Client: The target is an IclR-ED domain-containing protein from Chloroflexota, possibly just one domain of it: MPIMTDLAARLNETCDLSVYNRGEVYFIEVVQGSRALTVAAAVGRSLPVHATASGKVLLAHLPDAESEAALEGPLVAHTQRTITRPGELRRQLDVVRAQGFAFDDEELEPGVRAVSAPVRDRDGNVIAALSVTCPTSRLPLEGVSAVAAEARQAADAISRRLGWR

The starting minibinder is: MSRRQWKIMVDAVMEVLIEASEVPDREERKRRATALLEERIRANPEIDGEEAMKILGLLLTIGADWAYVEELPERGRRLR

Structure prediction before any mutation:
Amino acid sequence: MPIMTDLAARLNETCDLSVYNRGEVYFIEVVQGSRALTVAAAVGRSLPVHATASGKVLLAHLPDAESEAALEGPLVAHTQRTITRPGELRRQLDVVRAQGFAFDDEELEPGVRAVSAPVRDRDGNVIAALSVTCPTSRLPLEGVSAVAAEARQAADAISRRLGWR
Amino acid sequence: MSRRQWKIMVDAVMEVLIEASEVPDREERKRRATALLEERIRANPEIDGEEAMKILGLLLTIGADWAYVEELPERGRRLR
């Protein structure tokens, strides 16, 4: 997908497009960064939905019954930063909806940060998440909003191709 | 499936969604996207039709009919 290829080239970080599948994030497209230290991801693989930026984007926009069902399952701790309490995860999802992106601050894996933005269909439904994933050494906290803006712009471009206003 | 074959498949799915996006009615749009993907599968044997239809279903029906999507076996992110 040219939009993702261009994003990955500008940032030289791993970018992915993912969907919600049975409580998990399922990768359907990945463009890997080319630096020696890079986050590896592969199509056809999955990640925990509660511990990832893409998962939080998808959860924030699922119908309420489905998002609550996902929250009632065990929220396994992958790191000391993983959100493991349903109430805290719900509050994070409110932030995601309000700001238009999600942030993963080492919640799945120490040393890894990600931002993710919603991809929408013609009706405005969130059908996928576009994510940028980096080592923390290349994404300090003060840089998160700039990378999130890049991710949101690319996600909006894909959404417009899908008929979103 | 090879990375190349996977990419051909996902490109086909995304292209039919884009083509069908012109249809204002949501249910008609879904039927149009499905029919377009079926045509592409018939025309290109490199497309894994079963997997293509699963991915289209996920994109059309987030939160519905998850019974058609099989187990996803592996974690997909780590530092290398």

Where do they meet?

Consultant: On target strands bearing Val19, Tyr26, Ile28 and Ile127, bordered by Leu162 and a charged loop, Asp121 to Asp123. All structures and binding effects here are predictions, with no binder made or tested. Each design is compared with the best so far, the reference.

Client: What about V10A? Binder Val10 grazes target Ile28 and Glu29.

Consultant: It is expected to be a weaker binder. No reliable pose emerges, which such light contacts hardly explain.

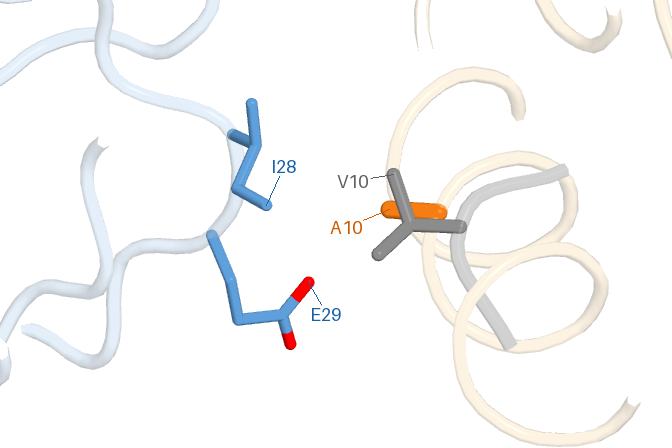
V10A beside target Ile28 and Glu29, with the old side chain gray, the new orange and target residues blue. These views use one predicted model apiece and draw its polar contacts as dashes; only those that persist from model to model count as bonds in the text.

Client: And G63L, at a loop glycine without steady target contact?

Consultant: Inferior by the score. Its placement is uncertain; perhaps the loop needs glycine's flexibility.

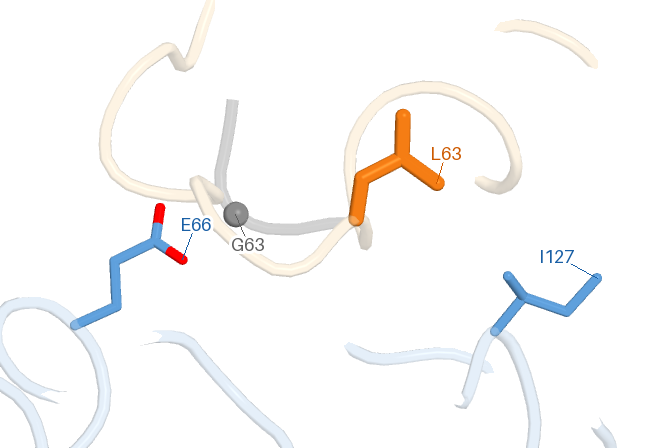
G63L overlaid on the earlier pose, with target Glu66 and Ile127.

Client: E51K? Binder Glu51 hydrogen-bonds to target Tyr26.

Consultant: A weaker binder is expected. The pose becomes unreliable, plausibly because lysine cannot accept that hydrogen bond.

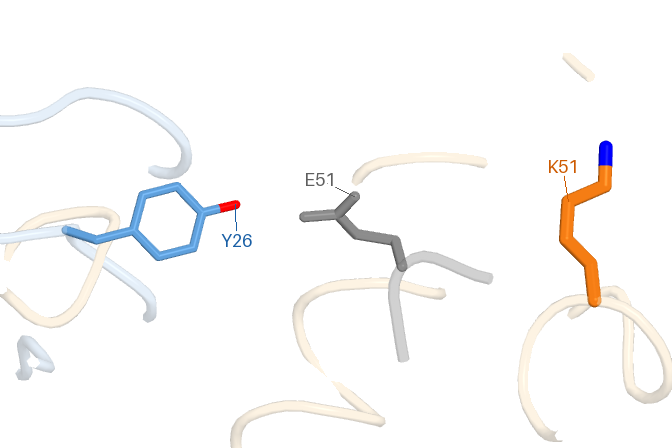
E51K overlaid on the earlier pose, with target Tyr26.

Client: L17R with G76H? Binder Leu17 brushes target Leu162, and Gly76 brushes target Arg45 and Ser46.

Consultant: The score is about level, so the reference stays. In a different pose, Arg17 forms a salt bridge with target Glu29, while His76 packs against target Val43 and hydrogen-bonds to its backbone. New contacts need not bring a net gain.

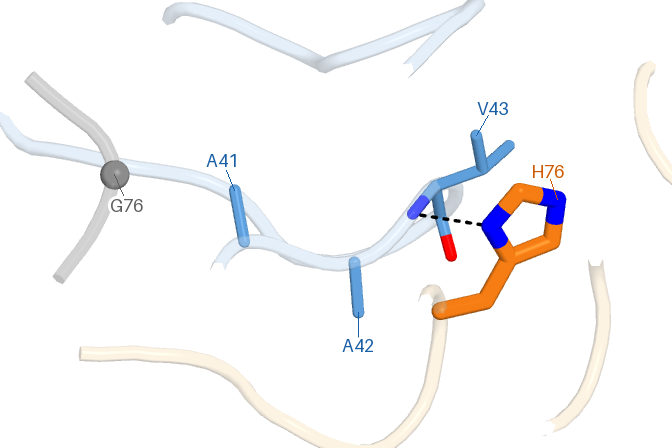
G76H near target Ala41, Ala42 and Val43, with the old binder overlaid on the new pose.

Client: M14F? Binder Met14 rests against target Met1 and Leu162.

Consultant: This is expected to be a stronger binder and becomes the reference. The pose shifts, and Phe14 keeps both partners while adding target Leu17 and Ile28. The broad ring probably fills this hydrophobic patch better.

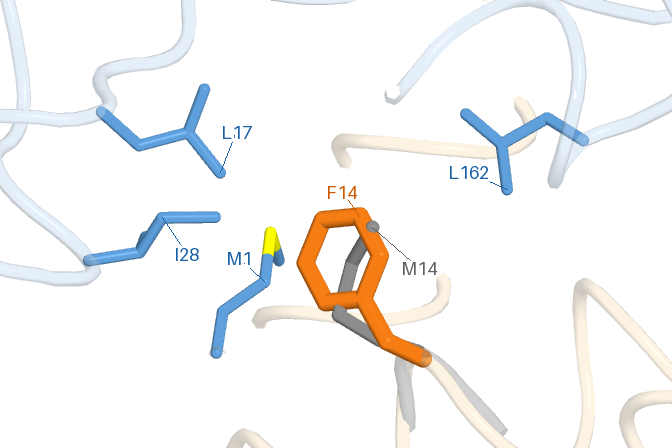
M14F among target Met1, Leu17, Ile28 and Leu162.

Client: E51L, again at the glutamate bonded to target Tyr26?

Consultant: Far inferior by the score. No dependable pose is found. Leucine, like lysine, cannot accept a hydrogen bond, suggesting that this interaction matters.

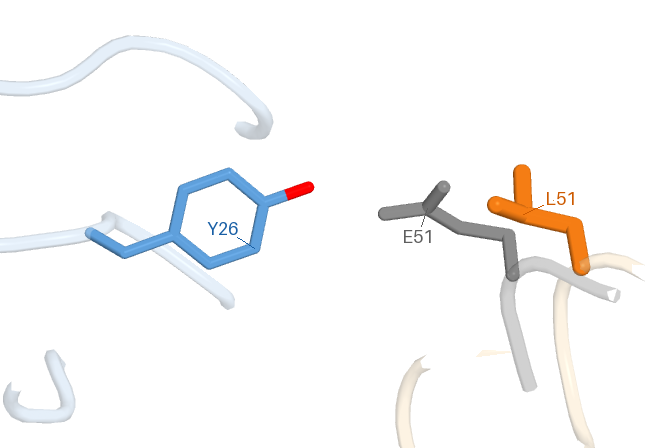
E51L overlaid on the earlier pose, with target Tyr26.

Client: R26W plus W66Y? Binder Arg26 forms a salt bridge with target Asp123; Trp66 has no steady contact in the current reference.

Consultant: Expect a much weaker binder. Trp26 only skims target Asp121 and Asp123, and Tyr66 finds no lasting partner. Losing the charge pair is a plausible cause, though the changes cannot be separated.

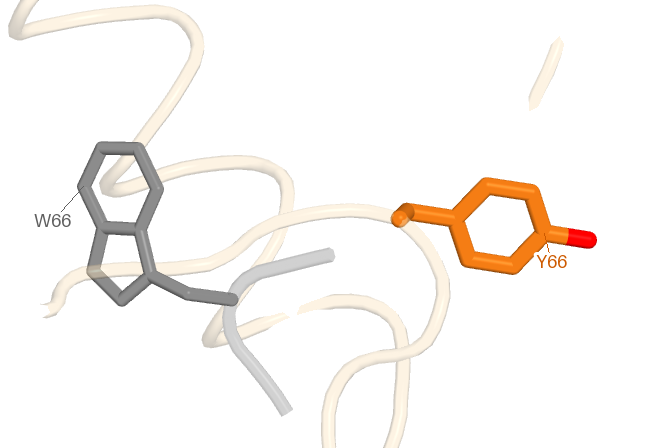
W66Y, with the old binder overlaid on the new pose and no target residue close enough to draw.

Client: W66Q alone, at that same unengaged tryptophan?

Consultant: It is far superior by the score and takes over as the reference. Gln66 merely brushes target Arg22, too little to explain the gain. A smaller, polar side chain may suit this edge better.

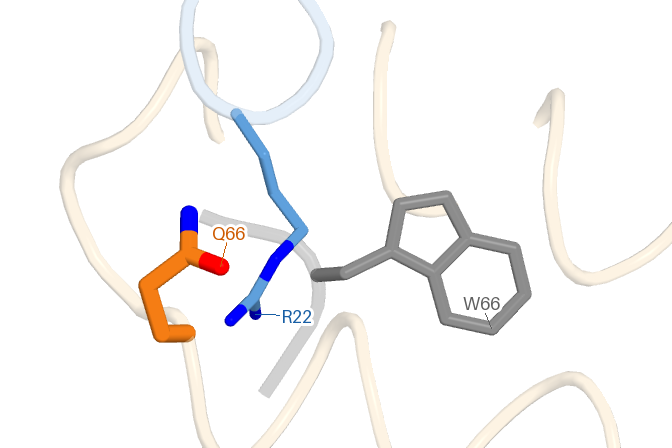
W66Q near target Arg22, with the old binder overlaid on the new pose.

Client: F14I with E51F? Binder Phe14 sits against target Met1, Leu17, Ile28 and Leu162, and Glu51 bonds to target Tyr26.

Consultant: The pair is expected to be a much weaker binder. The pose differs: Ile14 has no steady contact, and Phe51 lies against target Val19, Asn21 and Tyr26. That packing apparently cannot replace what is lost, but either change could be responsible.

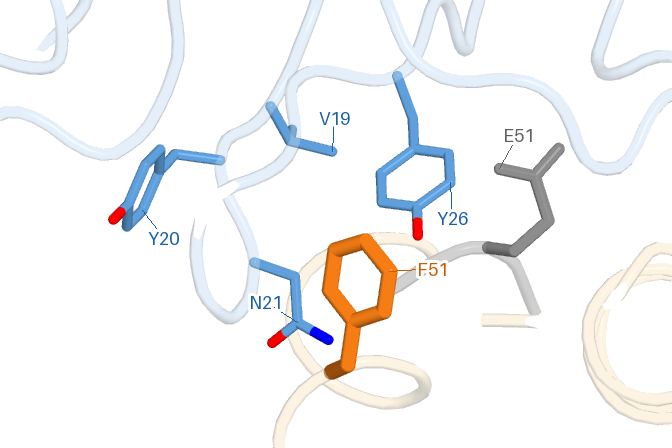
E51F with target Val19, Tyr20, Asn21 and Tyr26, the old binder overlaid on the new pose.

Client: W6Y and S21I? Binder Trp6 hydrogen-bonds to target Ile28's backbone and packs against Val43 and Gly44. Binder Ser21 touches target Leu162 and has a backbone hydrogen bond to Arg122.

Consultant: By the score, this design is far inferior. It has no trustworthy pose. Tyrosine may fail to reproduce tryptophan's bond, or branched isoleucine may crowd its neighbours; neither is isolated.

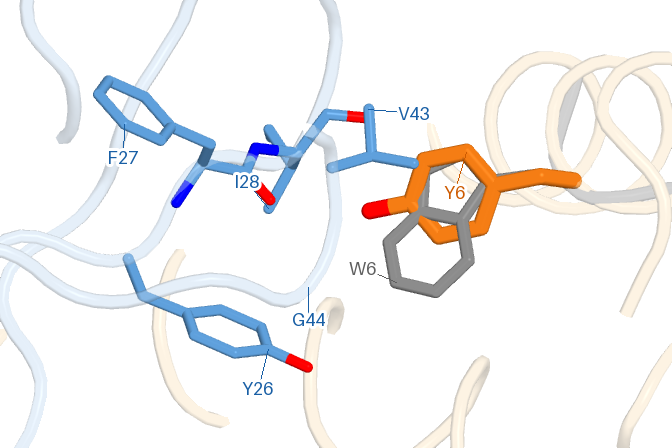
W6Y overlaid on the earlier pose, with target Tyr26, Ile28, Val43 and Gly44.

Client: I62G with E70D? Binder Ile62 leans on target Ile127, and Glu70 forms a salt bridge with target Arg22.

Consultant: A stronger binder is expected, making this the reference. Gly62 lightly touches target Tyr20, Leu62, Val126 and Ile127, and Asp70 keeps the bridge. Binder Ala64 now packs against target Pro63, and Gln66 against target Arg22. Less bulk may let this stretch settle closer, though the credit belongs to the pair.

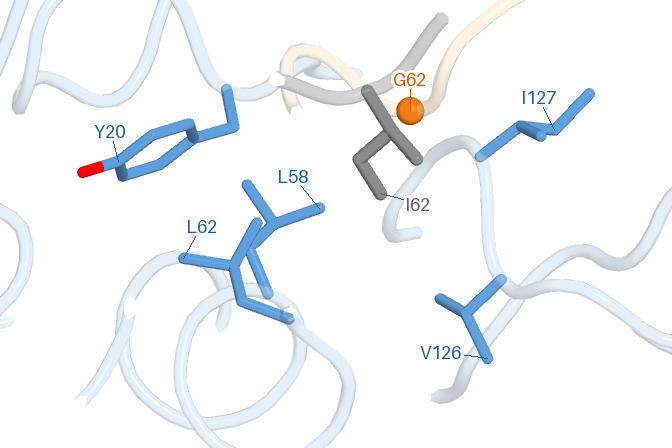
I62G near target Tyr20, Leu62, Val126 and Ile127.

Client: K30M? Binder Lys30 has no steady target contact.

Consultant: The score is essentially unchanged, and the reference stands. Met30 makes none either, probably explaining the indifference.

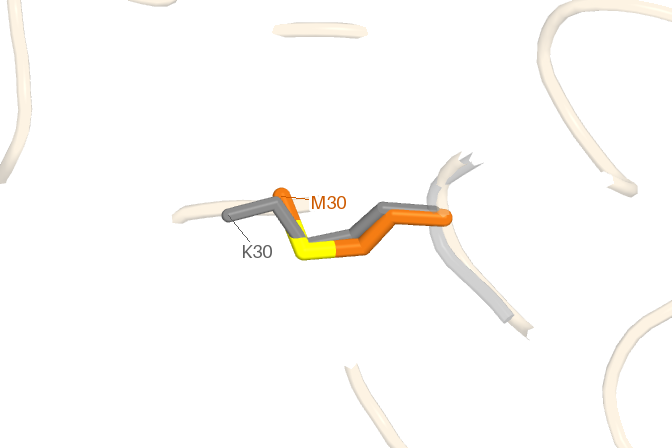
K30M, with no target residue close enough to draw.

Client: V13I, where the binder's valine also lacks a steady contact?

Consultant: Predicted binding is about the same, so it is not kept. Ile13 stays unengaged. Binder Leu17 gains packing against target Leu162, and Ile55 against target Tyr26, without evident benefit.

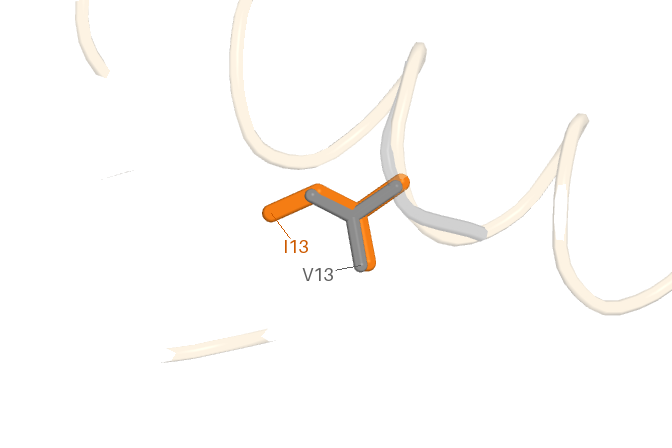
V13I, with no target residue near enough to show.

Client: F14V with S21W? Binder Phe14 covers the hydrophobic patch, while Ser21 meets target Arg122 and Leu162.

Consultant: This is expected to be a far weaker binder. Val14 reaches only target Met1. Trp21 keeps serine's contacts and adds target Asp121, but binder Ile18 loses target Arg161. An underfilled patch, the bulky tryptophan or both could be responsible.

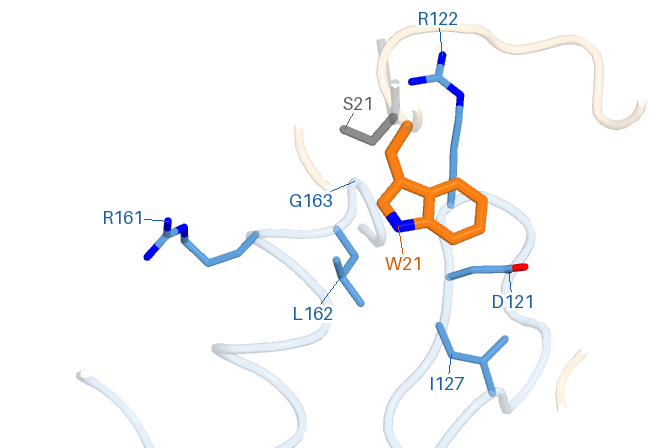
S21W with target Asp121, Arg122, Arg161 and Leu162.

Client: And F14K alone, replacing the ring against target Met1, Leu17, Ile28 and Leu162?

Consultant: It comes out inferior by the score. The binder adopts another pose, with Lys14 against target Val19. The patch probably disfavors a buried charge.

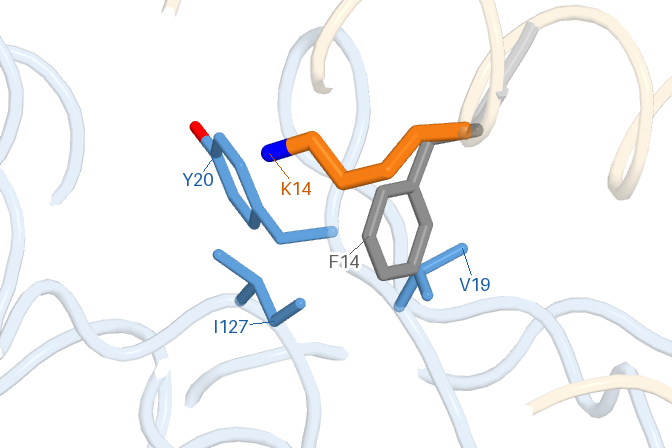
F14K near target Val19, Tyr20 and Ile127, with the old binder overlaid on the new pose.

Client: Which design is best overall?

Consultant: The one carrying M14F, I62G, W66Q and E70D. It is far superior to the start by the score, with a confidently predicted interface: MSRRQWKIMVDAVFEVLIEASEVPDREERKRRATALLEERIRANPEIDGEEAMKILGLLLTGGADQAYVDELPERGRRLR

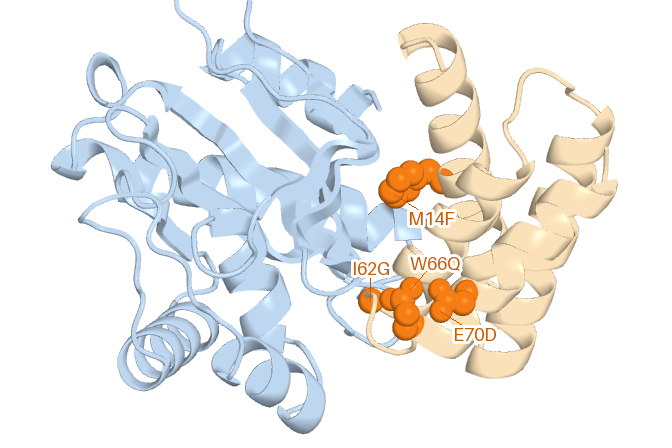
The final complex, target pale blue and binder pale orange, with side chains that differ from the start as orange spheres.

Client: So what does this target want?

Consultant: The predictions favor a large hydrophobic ring at binder position 14 and a hydrogen-bond acceptor, Glu51, facing target Tyr26. Binder Ile55, Leu58 and Leu59 cover the hydrophobic strands, although they are never varied. Trp6 against target Ile28, small Ser21 beside target Arg122, and Arg26 pairing with the target's aspartates look worth keeping, on evidence from combined changes only.

Around target Arg22, the predictions favor glutamine over tryptophan at binder position 66, and Asp70 together with Gly62. They argue against shrinking Val10, putting leucine at 63, placing lysine or leucine at 51, and introducing lysine or, less certainly, smaller branched side chains at 14.